# A nanobody against a barstar domain-containing protein

The target, a barstar (barnase inhibitor) domain-containing protein from an Elusimicrobiota bacterium, presents a site where hydrophobic side chains lie close to charged ones. A binder must cover the nonpolar surface without leaving buried charges or backbone groups short of partners. All structures and binding outcomes here are computational estimates, and none has been measured.

Target sequence, possibly one domain of the protein: MIFIMNDNFLATPLPPDIADMTVFEAAAISASARRAGFAVFELDGAGMKAKPALMEHIARSLAFPGDFGENWDALIDYLGDMANFHKNNKILILIGAAAEIAGSDPALYSELRNVCGLACNNAREWSKGAVILKFIFIS

Starting nanobody (VHH): QVQLVESGGGLVQAGGSLRLSCAASGSLSSFSLVGWYRQAPGKQRELVAAIYSGGRTDYADSVKGRFTLSRDNAKNTVYLQMNSLKPEDTAVYYCNVSGMAEYWGQGTQVTVSS

Co-folded model of the target and the binder:
Amino acid sequence: MIFIMNDNFLATPLPPDIADMTVFEAAAISASARRAGFAVFELDGAGMKAKPALMEHIARSLAFPGDFGENWDALIDYLGDMANFHKNNKILILIGAAAEIAGSDPALYSELRNVCGLACNNAREWSKGAVILKFIFIS
Amino acid sequence: QVQLVESGGGLVQAGGSLRLSCAASGSLSSFSLVGWYRQAPGKQRELVAAIYSGGRTDYADSVKGRFTLSRDNAKNTVYLQMNSLKPEDTAVYYCNVSGMAEYWGQGTQVTVSS
């Protein structure tokens, strides 16, 4: 009867940090996020099918400061610091066409998800819960 | 800065067809998603069809099999062919692109009479 979306996903810095959904569900959540004051960023998984391309695409699309080292440890740190870069404590990052990453390189996809989770944990801890950082992987 | 203009709406009887157009002033291929959205009175705007930069299309379950999205890159135009229209398809239809979700045009009204 009622399909209750997880209203708490965006409302709390606490897990879950990552959600998987269709582009139609993500569009609805994204609209809600913008109304709630989130900065919403969109990545294109079709451009993220190899590690160098993934690093370059993320850095450009999220406007990382110029000394990004293009390795996993650096990515965790930069993603965790998004609130400082963008002057907004509420950050939602959409990864479109995420199935193309998973289909091309499952290990790369798994590493990316791990990095996103670690970044959310860092954002939460570094800000003592004031920052909400969330990722949506769109199939 | 891309500008988008919707057209092609109108009044049709249930079972009828309409073709909507979304004309852009710039290249649509620079966006990861170009979508058609609709908003019925008293409801939130919802995405109903999407075309990605690589050419893949996705449709909401409510329109799948009835709506067909296509793109003419030479004209920077996206088309939504709507067949087998139902009264519940009545809405203002908008096109938009990824990264511009806070900027909406006037849309084009589609009214499906029973």

Residues are numbered sequentially along each chain, not by an antibody scheme. Every mutation is in the binder, and each variant is built on and compared with the running best.

In the starting model, framework residues Leu47 and Ala60 and CDR2 residue Asp58 rest against the target helix bearing Phe24. Binder Ser53 and Gly99 hydrogen-bond to Asp44 and Glu42 on a target strand, and binder Glu102 forms a salt bridge with target Arg34.

## The CDR loops and the acidic strand

The first variant combines p.Ser32Gly in CDR1 with p.Tyr52Arg in CDR2. Ser32 lies against target Asp44, while Tyr52 only grazes target Val23. The pair is predicted to impair binding severely, and no reliable complex emerges. Glycine may loosen the loop, or arginine may bring charge too near a hydrophobic surface, but the effects cannot be separated.

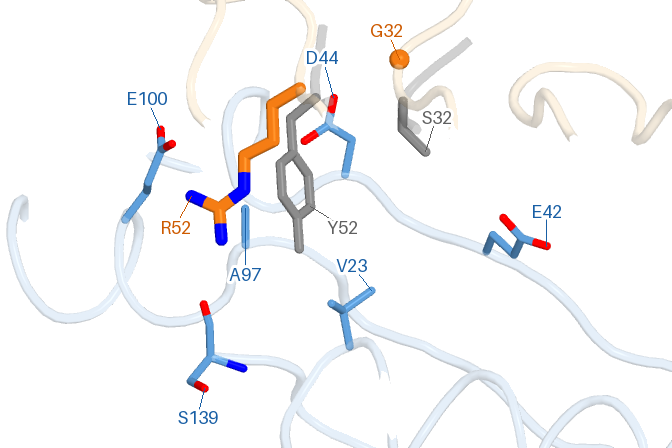
The p.Ser32Gly and p.Tyr52Arg variant is laid onto the earlier pose near target Val23, Glu42 and Asp44, with old side chains gray, new ones orange and target residues blue. Dashes in these pictures mark polar contacts in a single prediction; the text goes by what most predictions agree on, which may be fewer bonds.

In CDR3, p.Met100Ala shortens a side chain that has no consistent contact with the target. It is expected to reduce affinity greatly. The binder can no longer be placed with confidence, and the starting contacts do not explain why.

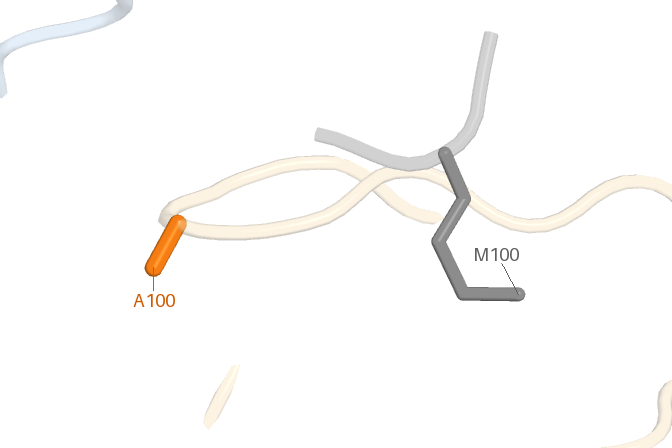
The p.Met100Ala variant is laid onto the earlier pose, with no target residue close enough to draw.

Ser98, also in CDR3, brushes target Glu42. Replacing it through p.Ser98Arg is expected to hurt, and the binding mode becomes uncertain. Although arginine could in principle pair with the glutamate, there may be too little room for it.

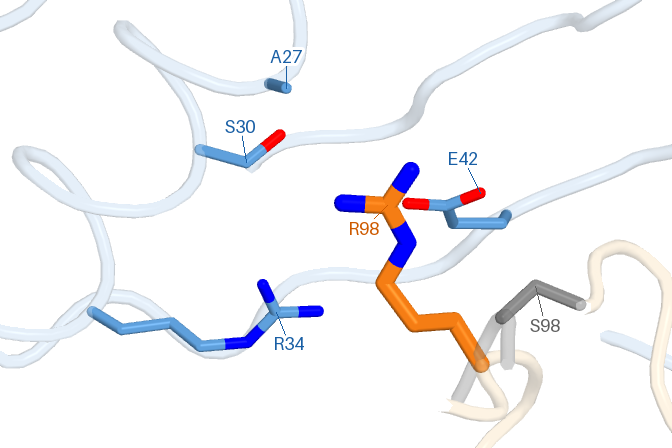
Mutation p.Ser98Arg is shown with target Ala27, Ser30, Arg34 and Glu42.

The next variant pairs p.Arg56Thr in CDR2 with p.Ser98Gln. Arg56 hydrogen-bonds to the backbone of Ser139, the last residue of the target chain, and Ser98 sits at the edge of target Glu42. Together the mutations are predicted to be highly damaging, leaving no dependable model. Threonine is probably too short to replace arginine's bond, though either change could be responsible.

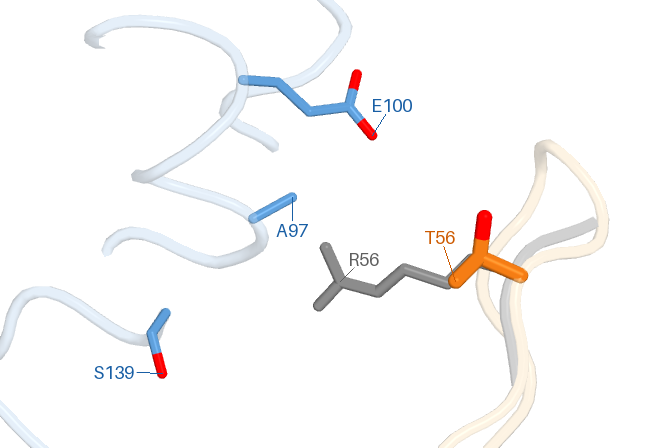
Position 56 of the variant carrying p.Arg56Thr is laid onto the earlier pose beside target Ala97, Glu100 and Ser139.

Taken alone, p.Ser98Gln alters only that light contact with target Glu42. A large loss of affinity is expected, again without a well-defined complex. The glutamine thus suffices for a loss like the preceding one. Since both charged and neutral long side chains fare poorly here, size is the likelier problem.

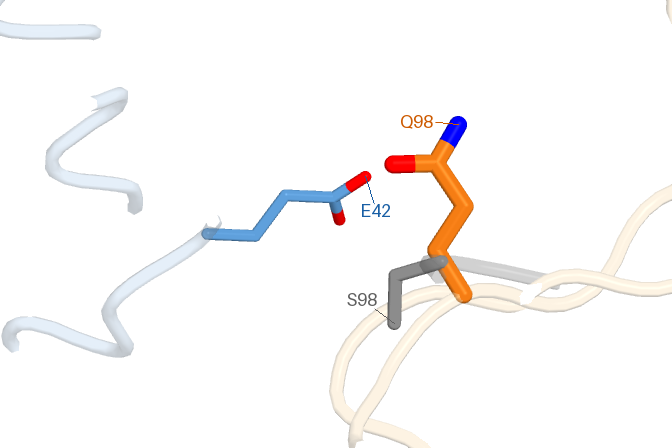
The p.Ser98Gln variant is laid onto the earlier pose next to target Glu42.

## The strands and the C terminus

Mutations p.Ser32Tyr and p.Tyr59Val replace the serine against target Asp44 and a CDR2 tyrosine that skims target Phe24. The combination is predicted to be tolerated, with little change in binding. Tyr32 keeps the Asp44 contact and reaches target Gly96, while Val59 remains marginal to Phe24. Position 32 can apparently accommodate a ring, although opposing effects of the two mutations could cancel.

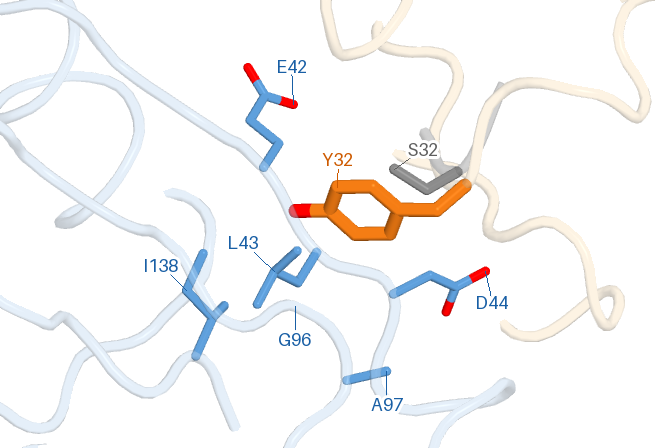
Mutation p.Ser32Tyr is shown with target Glu42, Asp44 and Gly96.

Another variant joins p.Arg56Asn to p.Gly99Phe in CDR3. Arg56 bonds to the backbone of target Ser139, and the Gly99 backbone to target Glu42. Affinity is expected to stay about the same.

The binder nevertheless shifts. Phe99 retains the backbone bond and settles against target Val23, Leu94 and Ile138, and binder Ser98 gains a hydrogen bond to Glu42. Asn56 has no lasting partner, binder Ser32 and Ser53 lose target Asp44, and binder Ala101 leaves target Arg34. New hydrophobic burial plausibly offsets these losses.

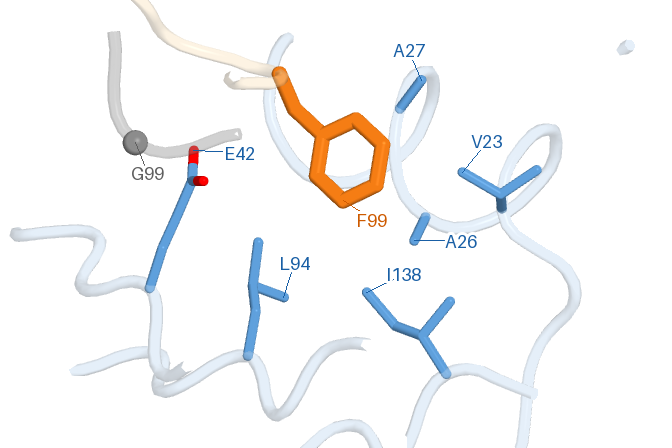
Mutation p.Gly99Phe is shown near target Val23, Glu42, Leu94 and Ile138, with the old binder laid onto the new pose.

With p.Arg56Tyr, an aromatic ring replaces the side chain bonded to the target Ser139 backbone. This is predicted to impair binding strongly, and no trustworthy pose results. Tyrosine can donate a hydrogen bond, but it lacks the flexibility and positive charge that probably suit the chain end and nearby target Glu100.

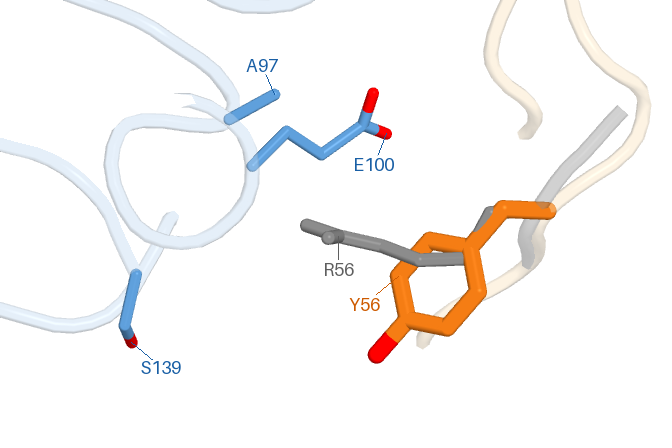
The p.Arg56Tyr variant is laid onto the earlier pose near target Ala97, Glu100 and Ser139.

Mutations p.Ser32Ala and p.Ala101Gln change the CDR1 residue against target Asp44 and a CDR3 residue against target Arg34. The pair is expected to enhance affinity greatly, and this variant becomes the running best.

Ala32 lies along target Glu42, Leu43 and Asp44, whereas Gln101 makes no persistent contact. Binder Leu33 now meets Glu42, and binder Tyr52 meets Asp44 and target Gly96, although the Gly99 backbone bond to Glu42 is lost. Exchanging a hydroxyl for a plain methyl group may let CDR1 sit closer to the strand, but neither mutation is tested alone.

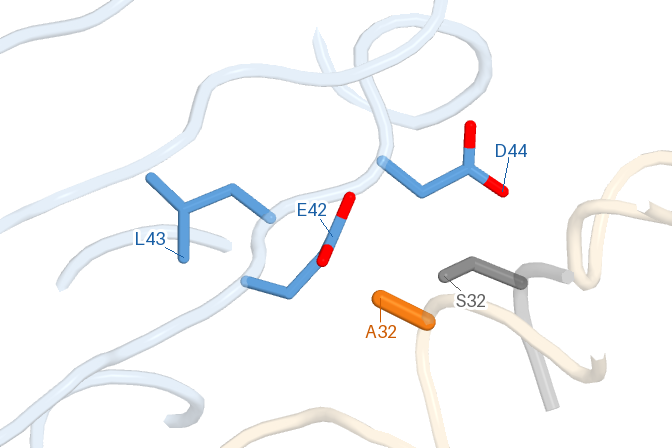
Mutation p.Ser32Ala is shown with target Glu42, Leu43 and Asp44.

## CDR3 beside target Phe41

In this new background, p.Met100Ala removes a side chain that rests on target Phe41 and Ala63. It is predicted to be very damaging. Alanine makes only glancing contact with target Val40, Phe41 and Ser61, suggesting that methionine's length is needed to cover this nonpolar patch. The same role might underlie the earlier result, though the starting model does not show it.

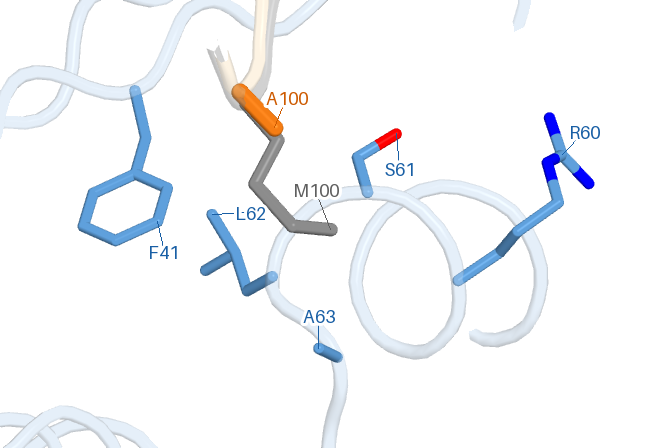
Mutation p.Met100Ala is shown with target Phe41, Ser61 and Ala63.

## CDR2 from the C terminus to the helix

Mutation p.Arg56Asn, now on its own, replaces the hydrogen-bond donor to the target Ser139 backbone. It is expected to hurt substantially, and the complex is no longer modelled with confidence. Asparagine is probably too short to reach. Its earlier tolerance came with Phe99 and a shifted pose, which may have made that bond dispensable.

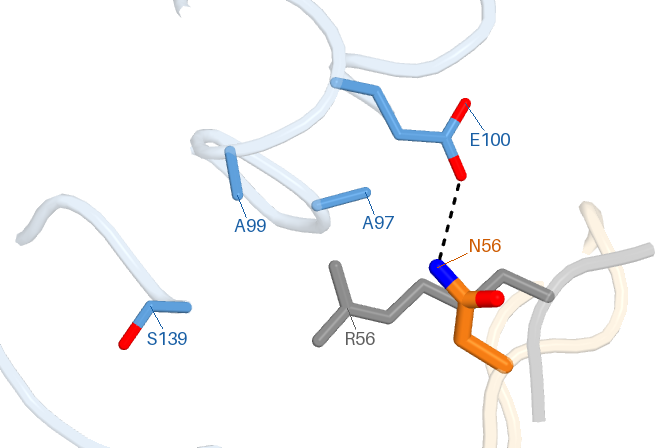
Mutation p.Arg56Asn is shown with target Ala97, Glu100 and Ser139.

The neighboring Thr57 has no stable contact with the target. Mutation p.Thr57Ala is predicted to improve binding and is carried into the running best. Ala57 is no more engaged, so contacts do not account for the gain; an effect on CDR2 conformation is possible.

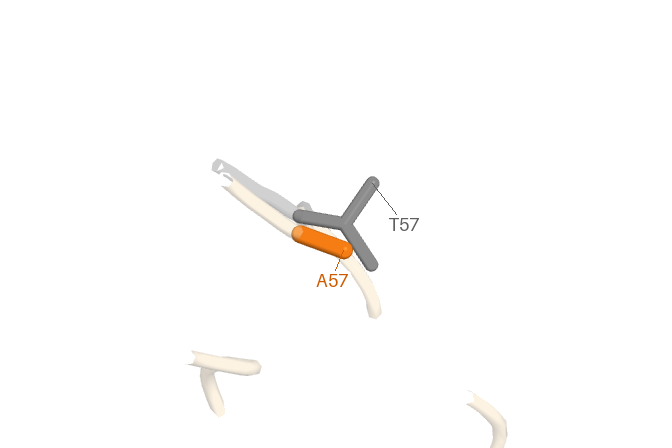
Mutation p.Thr57Ala is shown with no target residue close enough to draw.

Binder Ser53 hydrogen-bonds to target Asp44, including through backbone. Adding a methyl group with p.Ser53Thr is expected to reduce affinity. Thr53 loses these bonds and only brushes the aspartate, probably because its branched side chain disturbs a close polar fit.

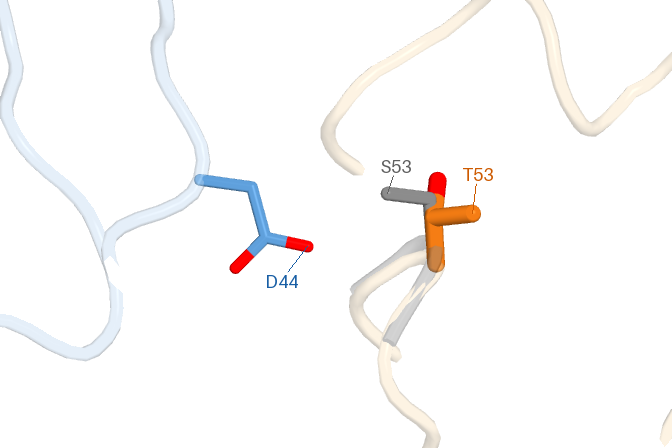
Mutation p.Ser53Thr is shown with target Asp44.

Mutation p.Arg56His puts an imidazole in place of the group bonded to the target Ser139 backbone. The change is predicted to impair binding sharply. His56 misses Ser139 and merely grazes target Glu100, consistent with this pose needing a long, positively charged donor.

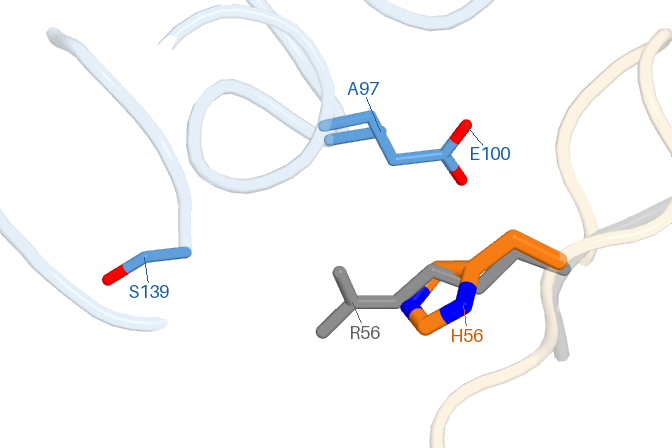
Mutation p.Arg56His is shown with target Ala97, Glu100 and Ser139.

A further variant combines p.Tyr52Leu with p.Arg56Lys. Tyr52 covers target Asp44 and Gly96, and Arg56 holds the target Ser139 backbone. The pair is expected to hurt.

Lys56 preserves that hydrogen bond and touches target Val23, while Leu52 gives up Asp44 and contacts target Val23, Gly96 and Ile138. Binder Leu33 gains target Ala27 and a backbone bond to target Glu42, and binder Leu47 trades Val23 for target Ala28. However, binder Ala32 loses target Leu43, and Ser53 loses its backbone bond to Asp44. A looser hold around Asp44 may outweigh the gains, though neither mutation can be singled out.

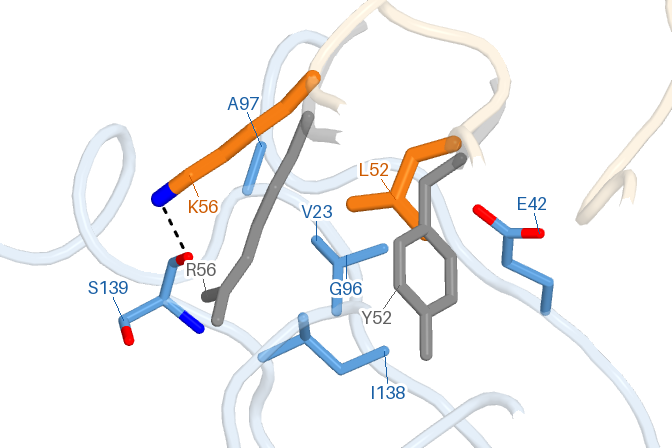
Mutations p.Tyr52Leu and p.Arg56Lys are shown near target Val23, Gly96, Ile138 and Ser139, with the old binder laid onto the new pose.

At the far end of CDR2, p.Tyr59Leu replaces the ring that skims target Phe24. It is predicted to be advantageous and joins the running best. Leu59 touches Phe24 just as lightly, leaving the benefit unexplained by direct contacts.

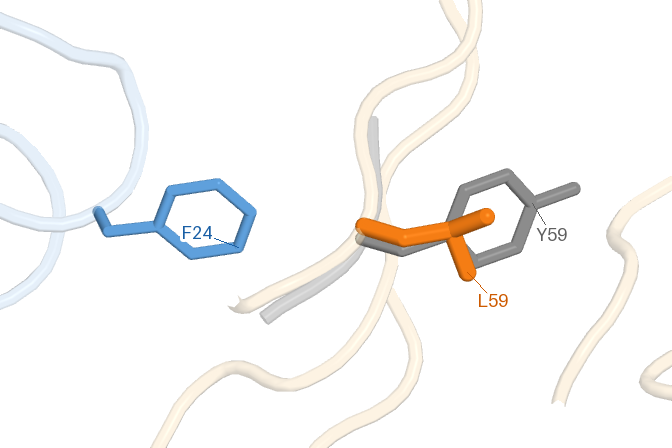
Mutation p.Tyr59Leu is shown with target Phe24.

## CDR1 against the strand

Mutation p.Ala32Lys lengthens a residue that lies against target Glu42 and Leu43. It is expected to reduce affinity drastically, and no credible pose remains. Despite the nearby acids, lysine may be unable to pair its charge in this closely packed spot. Bulk alone is a less convincing explanation, since a Tyr32 variant is tolerated in the starting background.

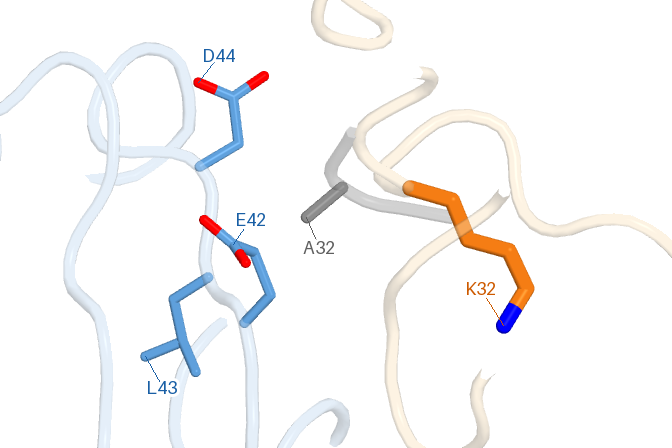
The p.Ala32Lys variant is laid onto the earlier pose beside target Glu42, Leu43 and Asp44.

## What the target asks of a binder

The best design overall carries p.Ser32Ala, p.Thr57Ala, p.Tyr59Leu and p.Ala101Gln. It is predicted to bind far better than the start, with a confidently modelled interface.

Final sequence: QVQLVESGGGLVQAGGSLRLSCAASGSLSSFALVGWYRQAPGKQRELVAAIYSGGRADLADSVKGRFTLSRDNAKNTVYLQMNSLKPEDTAVYYCNVSGMQEYWGQGTQVTVSS

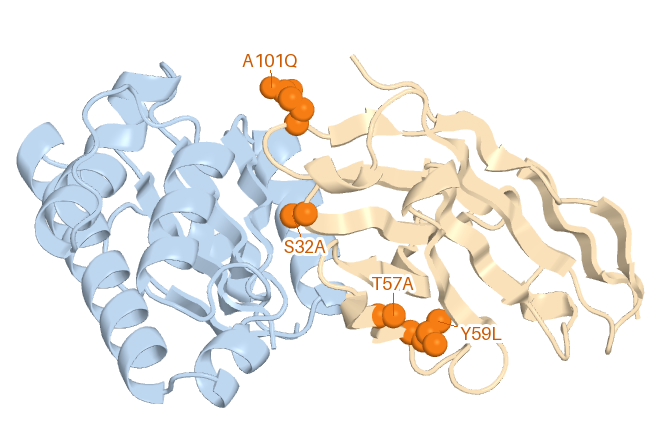
The final complex has the target in pale blue, the binder in pale orange and side chains that differ from the start as orange spheres.

The predictions favor a close fit along the target strand from Phe41 to Asp44. In the final model, binder Ala32 and Leu33 lie against target Glu42, which also hydrogen-bonds with binder Ser98 and, backbone to backbone, with Gly99. Binder Tyr52 covers target Asp44, Gly96 and Ala97, while Ser53 and the Gly54 backbone bond to Asp44. Small, uncharged residues suit positions 32, 53 and 98.

Longer side chains are favored on the flanks: hydrophobic Met100 against target Phe41 and Ala63, and positively charged Arg56 reaching the target Ser139 backbone. Binder Tyr37, Leu47, Asp58 and Ala60 cover the helical patch of target Val23, Phe24 and Ala27, and binder Glu102 pairs with target Arg34, although no variant tests these binder positions. Ala57 and Leu59 are preferred for reasons the contacts do not reveal.

The predictions disfavor truncating Met100, branching at position 53, long side chains at 98, and short or aromatic replacements for Arg56 in this pose. They also caution against adding positive charge merely because the strand is acidic, as both Lys32 and Arg98 are expected to reduce affinity.